Side-chain swaps in a nanobody against a bacterial MmcQ/YjbR protein

How can a binder cover exposed oily side chains while also satisfying the charges and backbone groups between them? That is the problem posed by this site on a bacterial MmcQ/YjbR family DNA-binding protein, where loops and strands mix aromatic and aliphatic residues with lysine and arginine. All structures and outcomes here are computed, not measured, with each effect drawn from a comparison of predicted interfaces.

Target sequence: MEEVRVAALSMPKTIEDRPFGEEIVVYRIFDKKGPIFSMISEEKSILNVRVPSDFFEISDTIDGITPLRIWKNWISVDLKTVRRKQEVKDLVYESWYEVAENLPRGKRKLLNLE

Starting nanobody: QVQLQESGGGLVQPGGSLRLSCAASGFTSINTIMSWVRQAPGEGREWVSSIEVTDGITYYADSVKGRFTIARDNVKNTLYLLMDSLKSDDTAVYYCARFDVVEFIISWGQGTQVTVSS

Here is the predicted structure of the unmutated complex.
């Protein structure tokens, strides 16, 4: 769980929020009206993140990963099956980029992506 | 018991508009993300749009940005998808879905058909 928090807060313009009560922590870009790029339940040991389309297409074949089809290319990761802290951090970093790419050009410039 | 019932689909010409509705019941709003997801014939489900119910924050697929608007009437507990500038590629069954963020449970409606054809 700490690896998720560290990775998320290392990304540009990231804030922590609890819009769904205390059990679920989300990380957003910009502010409390910004898009979510990670959701974490410590109690359930589940991380929800966005992934590239090619990974999403094979995600249902990976142990501990379930496609979460209510958003574009989101997955649920059972953290009890993830073997390395760096793999968890990489999922969080990649999700930040996937979400940031979907932003208007002006917002992407604020993140040094344009 | 979560219940989702879509309506408002139909046949429309390219460039036309439709408003889809989803009557929703059986859950509290605070822990909810609601979505529109569509499925064209012979294809998998494609996410269209989502709303964080509590704060009204919206998300759109690139293919629909600027043309579709997701909205919610909290009094009626009804989710809408306002679709403008419809194209043939928008032809699909449109599903309303509710994600319970705390329990990690997705509930689906039965779908409403949208057909965009000359």
């Amino acid at each position: 769980m700490e690896e998720v928090r560290v990775a998320a807060l290392s990304m540009p313009k990231t804030i922590e929020d609890r819009p769904f009560g205390e059990e679920i922590v989300v990380y957003r870009i910009f502010d409390k009206k910004g898009p979510i790029f990670s959701m974490i339940s410590e109690e359930k040991s589940i991380l929800n993140v966005r992934v590239p389309s090619d990974f999403f297409e094979i995600s249902d074949t990976i142990d501990g990963i379930t496609p979460l089809r209510i958003w574009k290319n989101w997955i649920s990761v059972d953290l009890k099956t993830v073997r390395r802290k760096q793999e968890v951090k990489d999922l969080v970093y990649e999700s930040w980029y996937e979400v940031a790419e979907n932003l208007p050009r002006g917002k992407r410039k604020l993140l040094n992506l344009e | 018991q979560v219940q989702l019932q879509e309506s408002g689909g139909g046949l429309v010409q390219p460039g036309g508009s439709l408003r889809l509705s989803c009557a929703a019941s059986g859950f509290t709003s605070i822990n909810t993300i609601m979505s529109w997801v569509r499925q064209a014939p012979g294809e998998g489900r494609e996410w269209v749009s989502s709303i964080e119910v509590t704060d009204g924050i919206t998300y759109y697929a690139d293919s629909v940005k600027g043309r579709f608007t997701i909205a919610r009437d909290n009094v009626k507990n009804t989710l809408y998808l306002l679709m403008d500038s419809l194209k043939s590629d928008d032809t699909a069954v449109y599903y309303c879905a509710r994600f319970d963020v705390v329990e990690f449970i997705i509930s689906w409606g039965q779908g409403t058909q949208v057909t965009v054809s000359s």

Numbering runs sequentially along each chain and follows no antibody scheme. Every swap is in the nanobody, whose binding loops are CDR1, CDR2 and CDR3. Each design is made from, and compared with, the current lead, meaning the best design so far.

Design 1. What do N31→A and S35→F do in CDR1? Prediction: The pair is very helpful and becomes the current lead. A31 rests against target F20, which the asparagine only grazed. F35 gives up the serine's hydrogen bond to the backbone of target I70 and lies against target R69 and I70. This comparison alone cannot divide the credit.

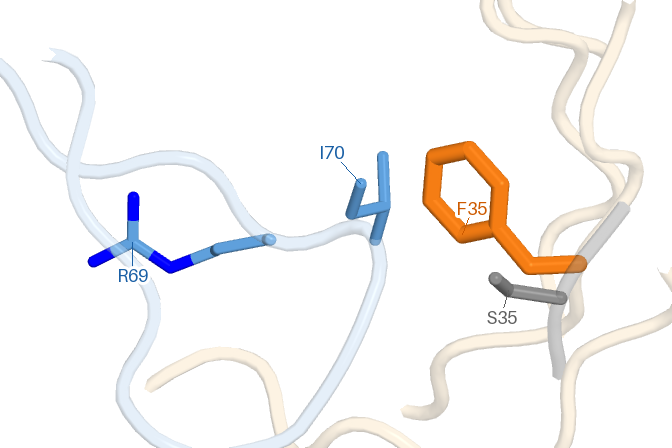
S35→F beside target R69 and I70, with the old side chain gray, the new one orange and target residues blue. In every panel, a dashed line is a polar contact in that particular model; the description keeps to bonds found in a majority of the models.

Design 2. What if F35→S restores the serine? Prediction: The swap is harmless, leaving the ranking about level, so the current lead keeps F35. Serine trades the contact with target R69 for its backbone hydrogen bond to target I70. Since this design differs from the start only by N31→A, that swap appears to explain the earlier gain.

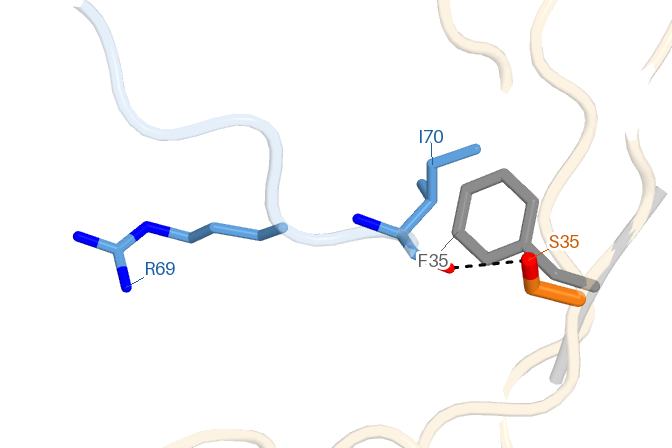
F35→S beside target R69 and I70.

Design 3. How does F35→S fare together with T32→A? Prediction: This combination is helpful, and both swaps pass into the current lead. S35 again bonds to the backbone of target I70. Because F35→S alone made little difference, T32→A is the likely contributor, though its contacts do not show why: threonine and alanine both merely brush target F20.

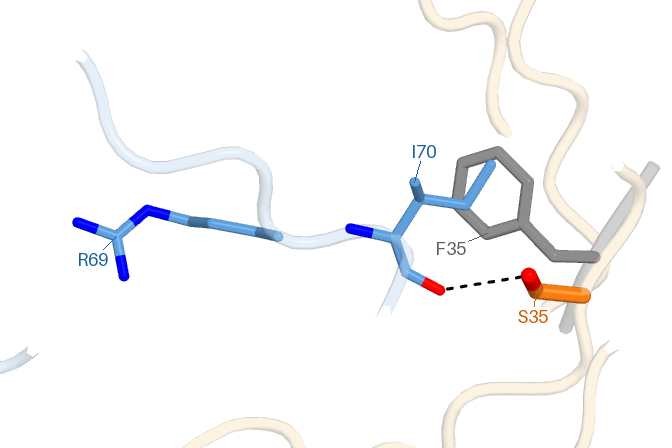
F35→S, one swap of this pair, with target R69 and I70.

Design 4. What comes of F104→N in CDR3? Prediction: The swap is helpful and is carried forward. Asparagine keeps the phenylalanine's contact with target I46 and adds hydrogen bonds to target N48 and S76. A compact amide can both donate and accept such bonds, which probably suits these polar strand residues better than an oily ring does.

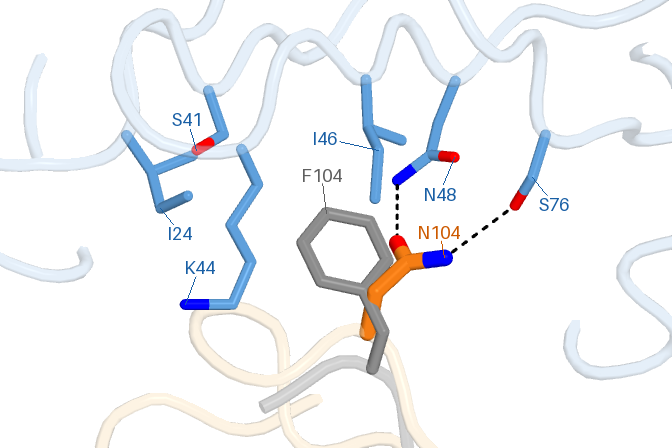
F104→N among target I46, N48 and S76.

Design 5. What happens with F99→I and V101→L in CDR3? Prediction: Together they are very harmful, and the current lead stands. I99 still meets target L68 and I70, while L101 keeps target F20 and I24 and adds M39. Binder I33 loses target F20, but the contacts hardly explain so large a drop. Side-chain shape may matter.

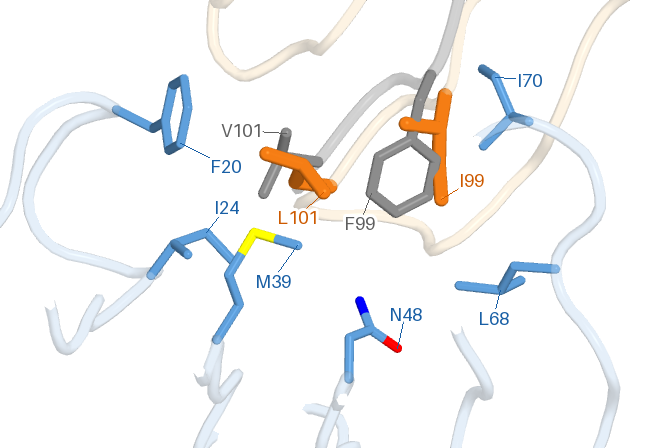
F99→I and V101→L with target F20, I24, M39, L68 and I70.

Design 6. How does CDR2 respond to T54→V and I57→A? Prediction: The effect is strongly harmful, so neither is kept. Valine lacks the hydroxyl that bonded to the backbone of target P19, and alanine no longer reaches target K33. Either loss could matter, and a new salt bridge from binder D55 to target R28 does not compensate.

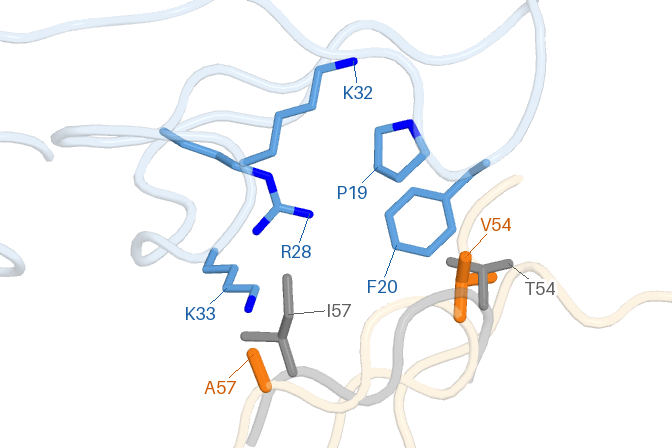
T54→V and I57→A near target P19, F20 and K33.

Design 7. What does N104→R do? Prediction: It is very harmful, and N104 stays. Arginine still touches target I46 but makes neither hydrogen bond to target N48 or S76, and binder E103 loses its salt bridge to target K44. A long, positive side chain seems poorly matched to this spot beside a lysine.

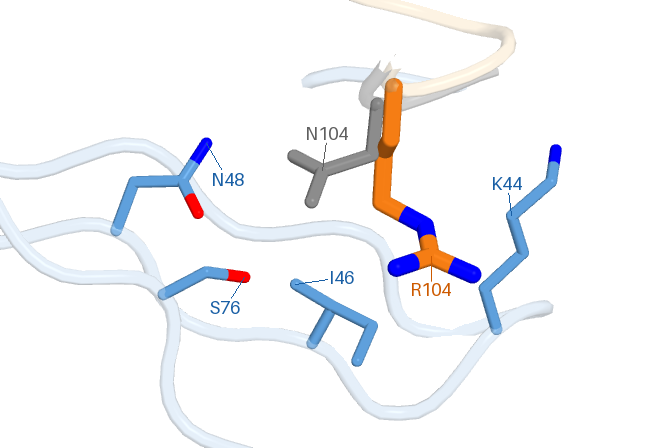
N104→R with target K44, I46, N48 and S76.

Design 8. And V101→Y? Prediction: This swap is very harmful and is dropped. Tyrosine keeps target F20 but exchanges target I24 for M39, while binder I33 loses both target F20 and M39. The large ring plausibly disturbs a patch that valine shares with I33.

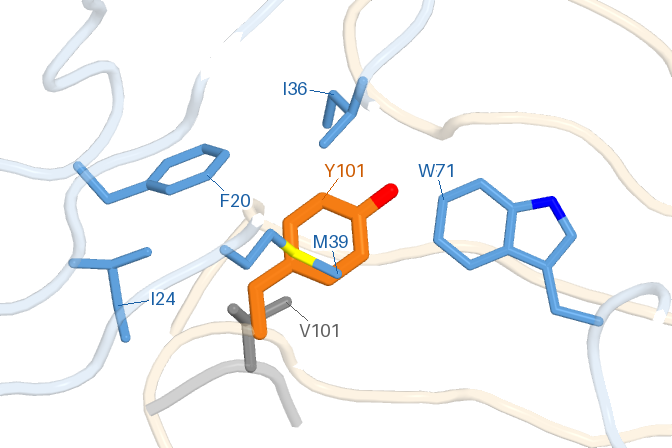
V101→Y among target F20, I24 and M39.

Design 9. What follows from S35→Q with N104→K? Prediction: The pair is strongly harmful, leaving the current lead in place. Glutamine bonds to the backbone of target R69 instead of I70. Lysine retains target I46 and the hydrogen bond to target N48, but loses the one to S76. Either altered polar contact could be responsible.

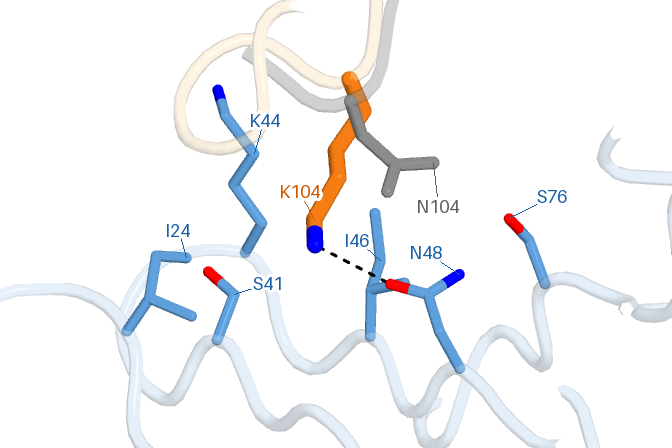
N104→K near target I46, N48 and S76.

Design 10. How do E52→M in CDR2 and F99→V in CDR3 fare? Prediction: They are very harmful and are set aside. The model cannot place this nanobody reliably, so its new contacts are unknown. Methionine cannot form the glutamate's salt bridge to target R28, and valine offers less surface for target L68 and I70, so both are suspects.

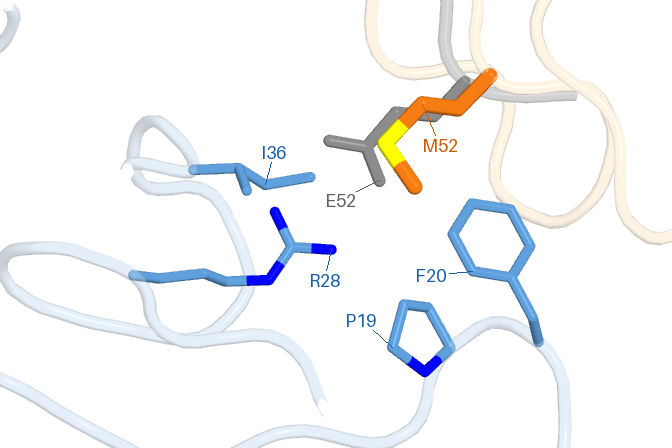
E52→M with target F20, R28 and I36.

Design 11. What about S35→R with I57→T? Prediction: This pairing is very harmful, and neither swap is retained. In the current lead, S35 bonds to the backbone of target I70 and I57 leans on target K33. No dependable arrangement emerges for the variant, so contacts cannot identify the cause.

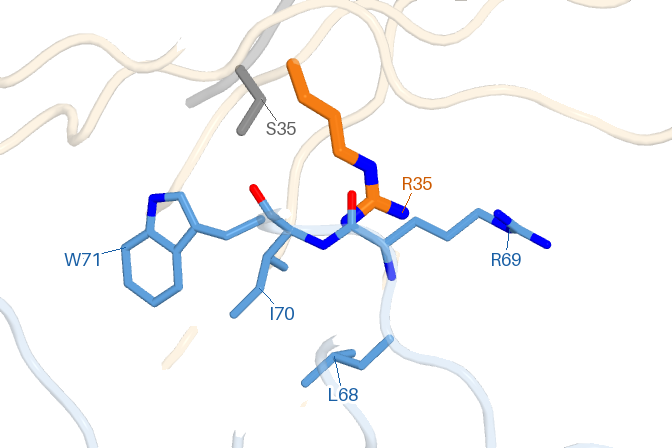
S35→R by target L68, R69, I70 and W71.

Design 12. What is the effect of R98→E and F99→M, neighbors in CDR3? Prediction: It is strongly harmful, and the current lead holds. Position 98 only skims target I70 with either residue, and methionine meets target L68 and I70 as phenylalanine did. The contacts leave the drop unexplained, though the reversed charge or missing ring might affect the loop's shape.

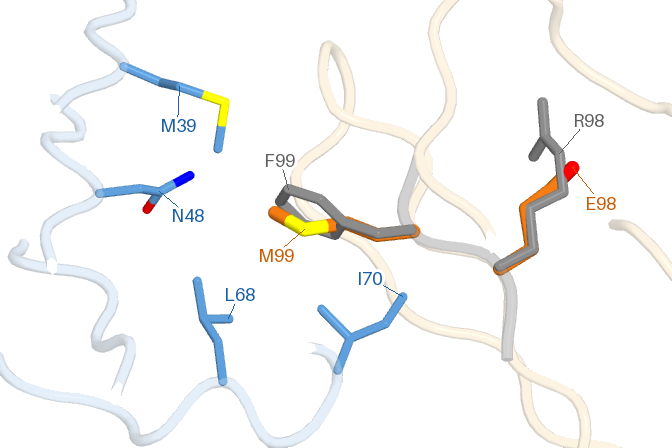
R98→E and F99→M near target L68 and I70.

Design 13. Where do Y59→W in CDR2 and I106→N in CDR3 leave the design? Prediction: They are very harmful and are not adopted. Tryptophan keeps target W71 but loses target P35 and the hydrogen bond to the backbone of target I36. Polar N106 scarcely reaches target L68 and I70, which isoleucine covered. Two parts of the interface thus appear to loosen at once.

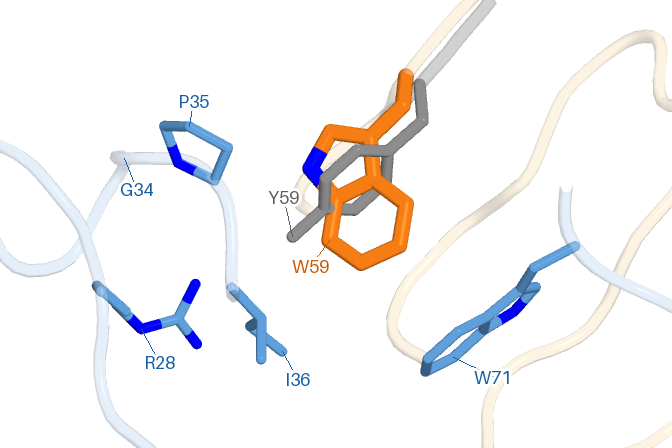
Y59→W with target P35, I36 and W71.

Design 14. What does S35→R do alone? Prediction: The single swap is very harmful, so serine remains. Arginine bonds to the backbone of target R69 as well as I70, yet binder S50 loses target W71 and binder I33 loses target M39. Its bulk may gain local contacts at the expense of the surrounding fit.

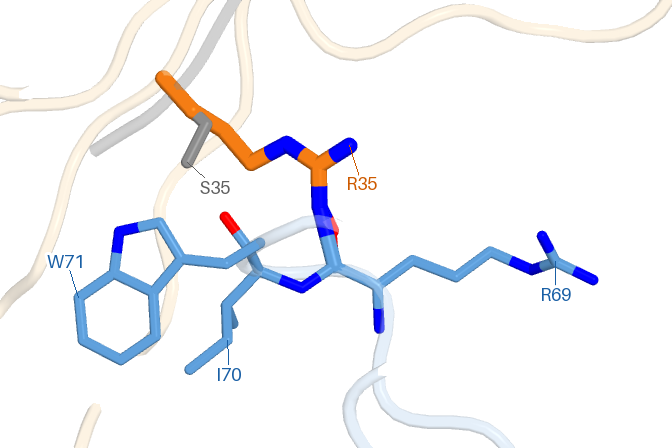
S35→R beside target R69, I70 and W71.

Design 15. How does the interface take E52→K? Prediction: The change is strongly harmful and is discarded. Lysine still touches target F20 but loses target I36, and it puts a positive charge near target R28, where glutamate formed a salt bridge. Turning attraction into repulsion is the likely cost.

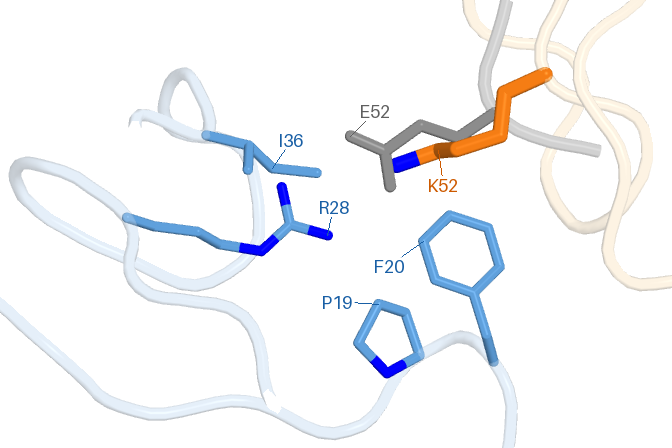
E52→K near target F20, R28 and I36.

Design 16. What results from I33→F in CDR1 and V102→L in CDR3? Prediction: The two are very harmful, and the current lead is unchanged. The nanobody docks differently, with F33 against target I70 and W71, whereas isoleucine joined target F20, M39 and W71. L102 settles on target I24, which valine only brushed. Either larger side chain might drive the shift.

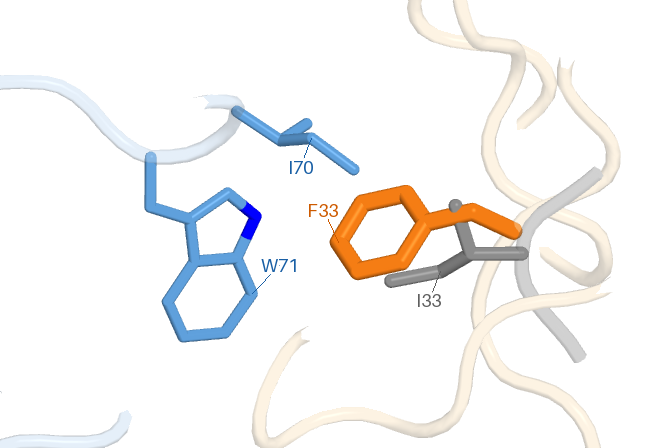
I33→F with target I70 and W71, the old binder overlaid on the new pose.

Design 17. What if E52→H accompanies F99→M? Prediction: The outcome is very harmful, and both are left behind. In an altered binding orientation, histidine lies against target W71 and lacks the salt bridge to target R28. Methionine keeps target I70 but not L68. The lost charge pair may contribute, although neither swap is tested alone.

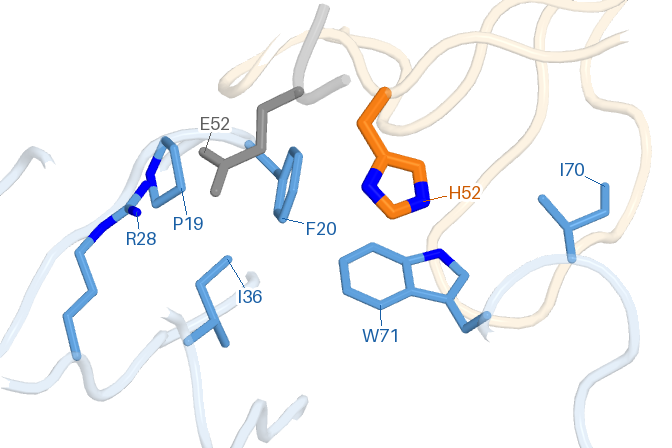
E52→H with target F20, R28, I36 and W71.

Design 18. How does Y59→W fare by itself? Prediction: It is harmful, so tyrosine stays. Here tryptophan touches target P35 but loses target W71 and the backbone bond to target I36. Tyrosine's ring and hydroxyl seem to serve all three together. The steeper fall in design 13 suggests that I106→N carried a cost of its own there.

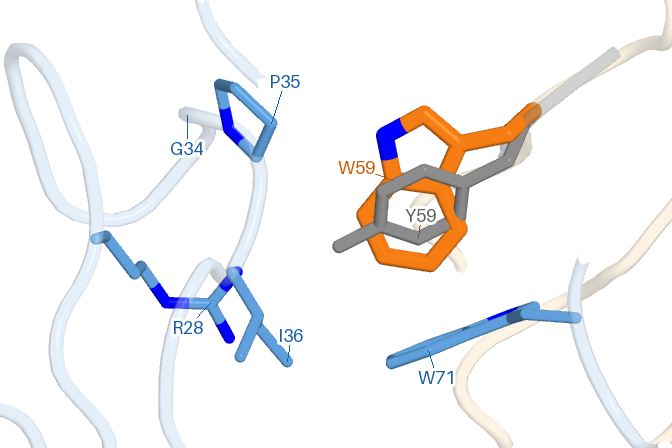
Y59→W alone, beside target P35, I36 and W71.

Design 19. What do T54→Y and F99→V do together? Prediction: They are very harmful, and the current lead is retained. The swaps replace the threonine that bonds to the backbone of target P19 and the ring that covers target L68 and I70. The variant's placement is too uncertain to show new contacts or assign blame.

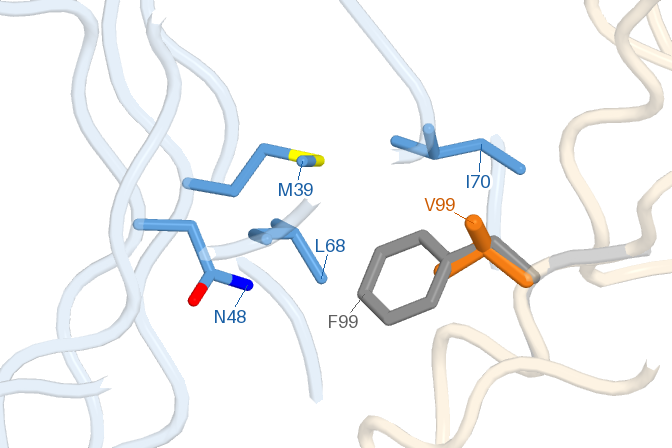
F99→V near target L68 and I70, the variant overlaid on the earlier design's pose.

The best of the series is design 4, which carries N31→A, T32→A and F104→N. It ranks far above the start, and its interface is predicted with confidence.

Final nanobody: QVQLQESGGGLVQPGGSLRLSCAASGFTSIAAIMSWVRQAPGEGREWVSSIEVTDGITYYADSVKGRFTIARDNVKNTLYLLMDSLKSDDTAVYYCARFDVVENIISWGQGTQVTVSS

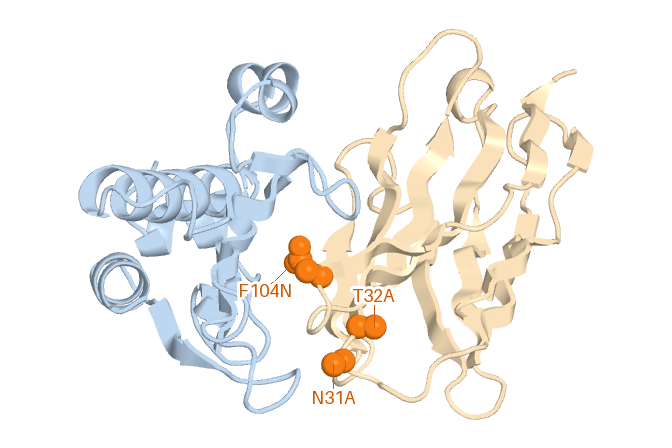
The whole final complex, with the target pale blue, the binder pale orange and side chains that differ from the start as orange spheres.

What does this target want from a binder? The predictions favor alanine at binder positions 31 and 32, beside target F20, and a compact amide at 104 that reaches both target N48 and S76. They also favor a negative charge at 52, facing target R28, and tyrosine at 59, against target P35, I36 and W71. At binder position 35, next to target I70, serine and phenylalanine do about equally well.

The modelled hydrophobic contact rests on binder I33 and V101 around target F20, and on binder F99 and I106 over target L68 and I70. Binder T54 adds a hydrogen bond and I57 meets target K33. Apart from V101, support for these residues comes only from paired swaps. Binder W47, S50 and W108 also hold the target loop from R69 to K72, but are never varied.

The predictions disfavor positive side chains at binder positions 35, 52 and 104, tyrosine at 101 and tryptophan at 59. Overall, they favor side chains that match nearby polar groups and leave their neighbors' packing intact.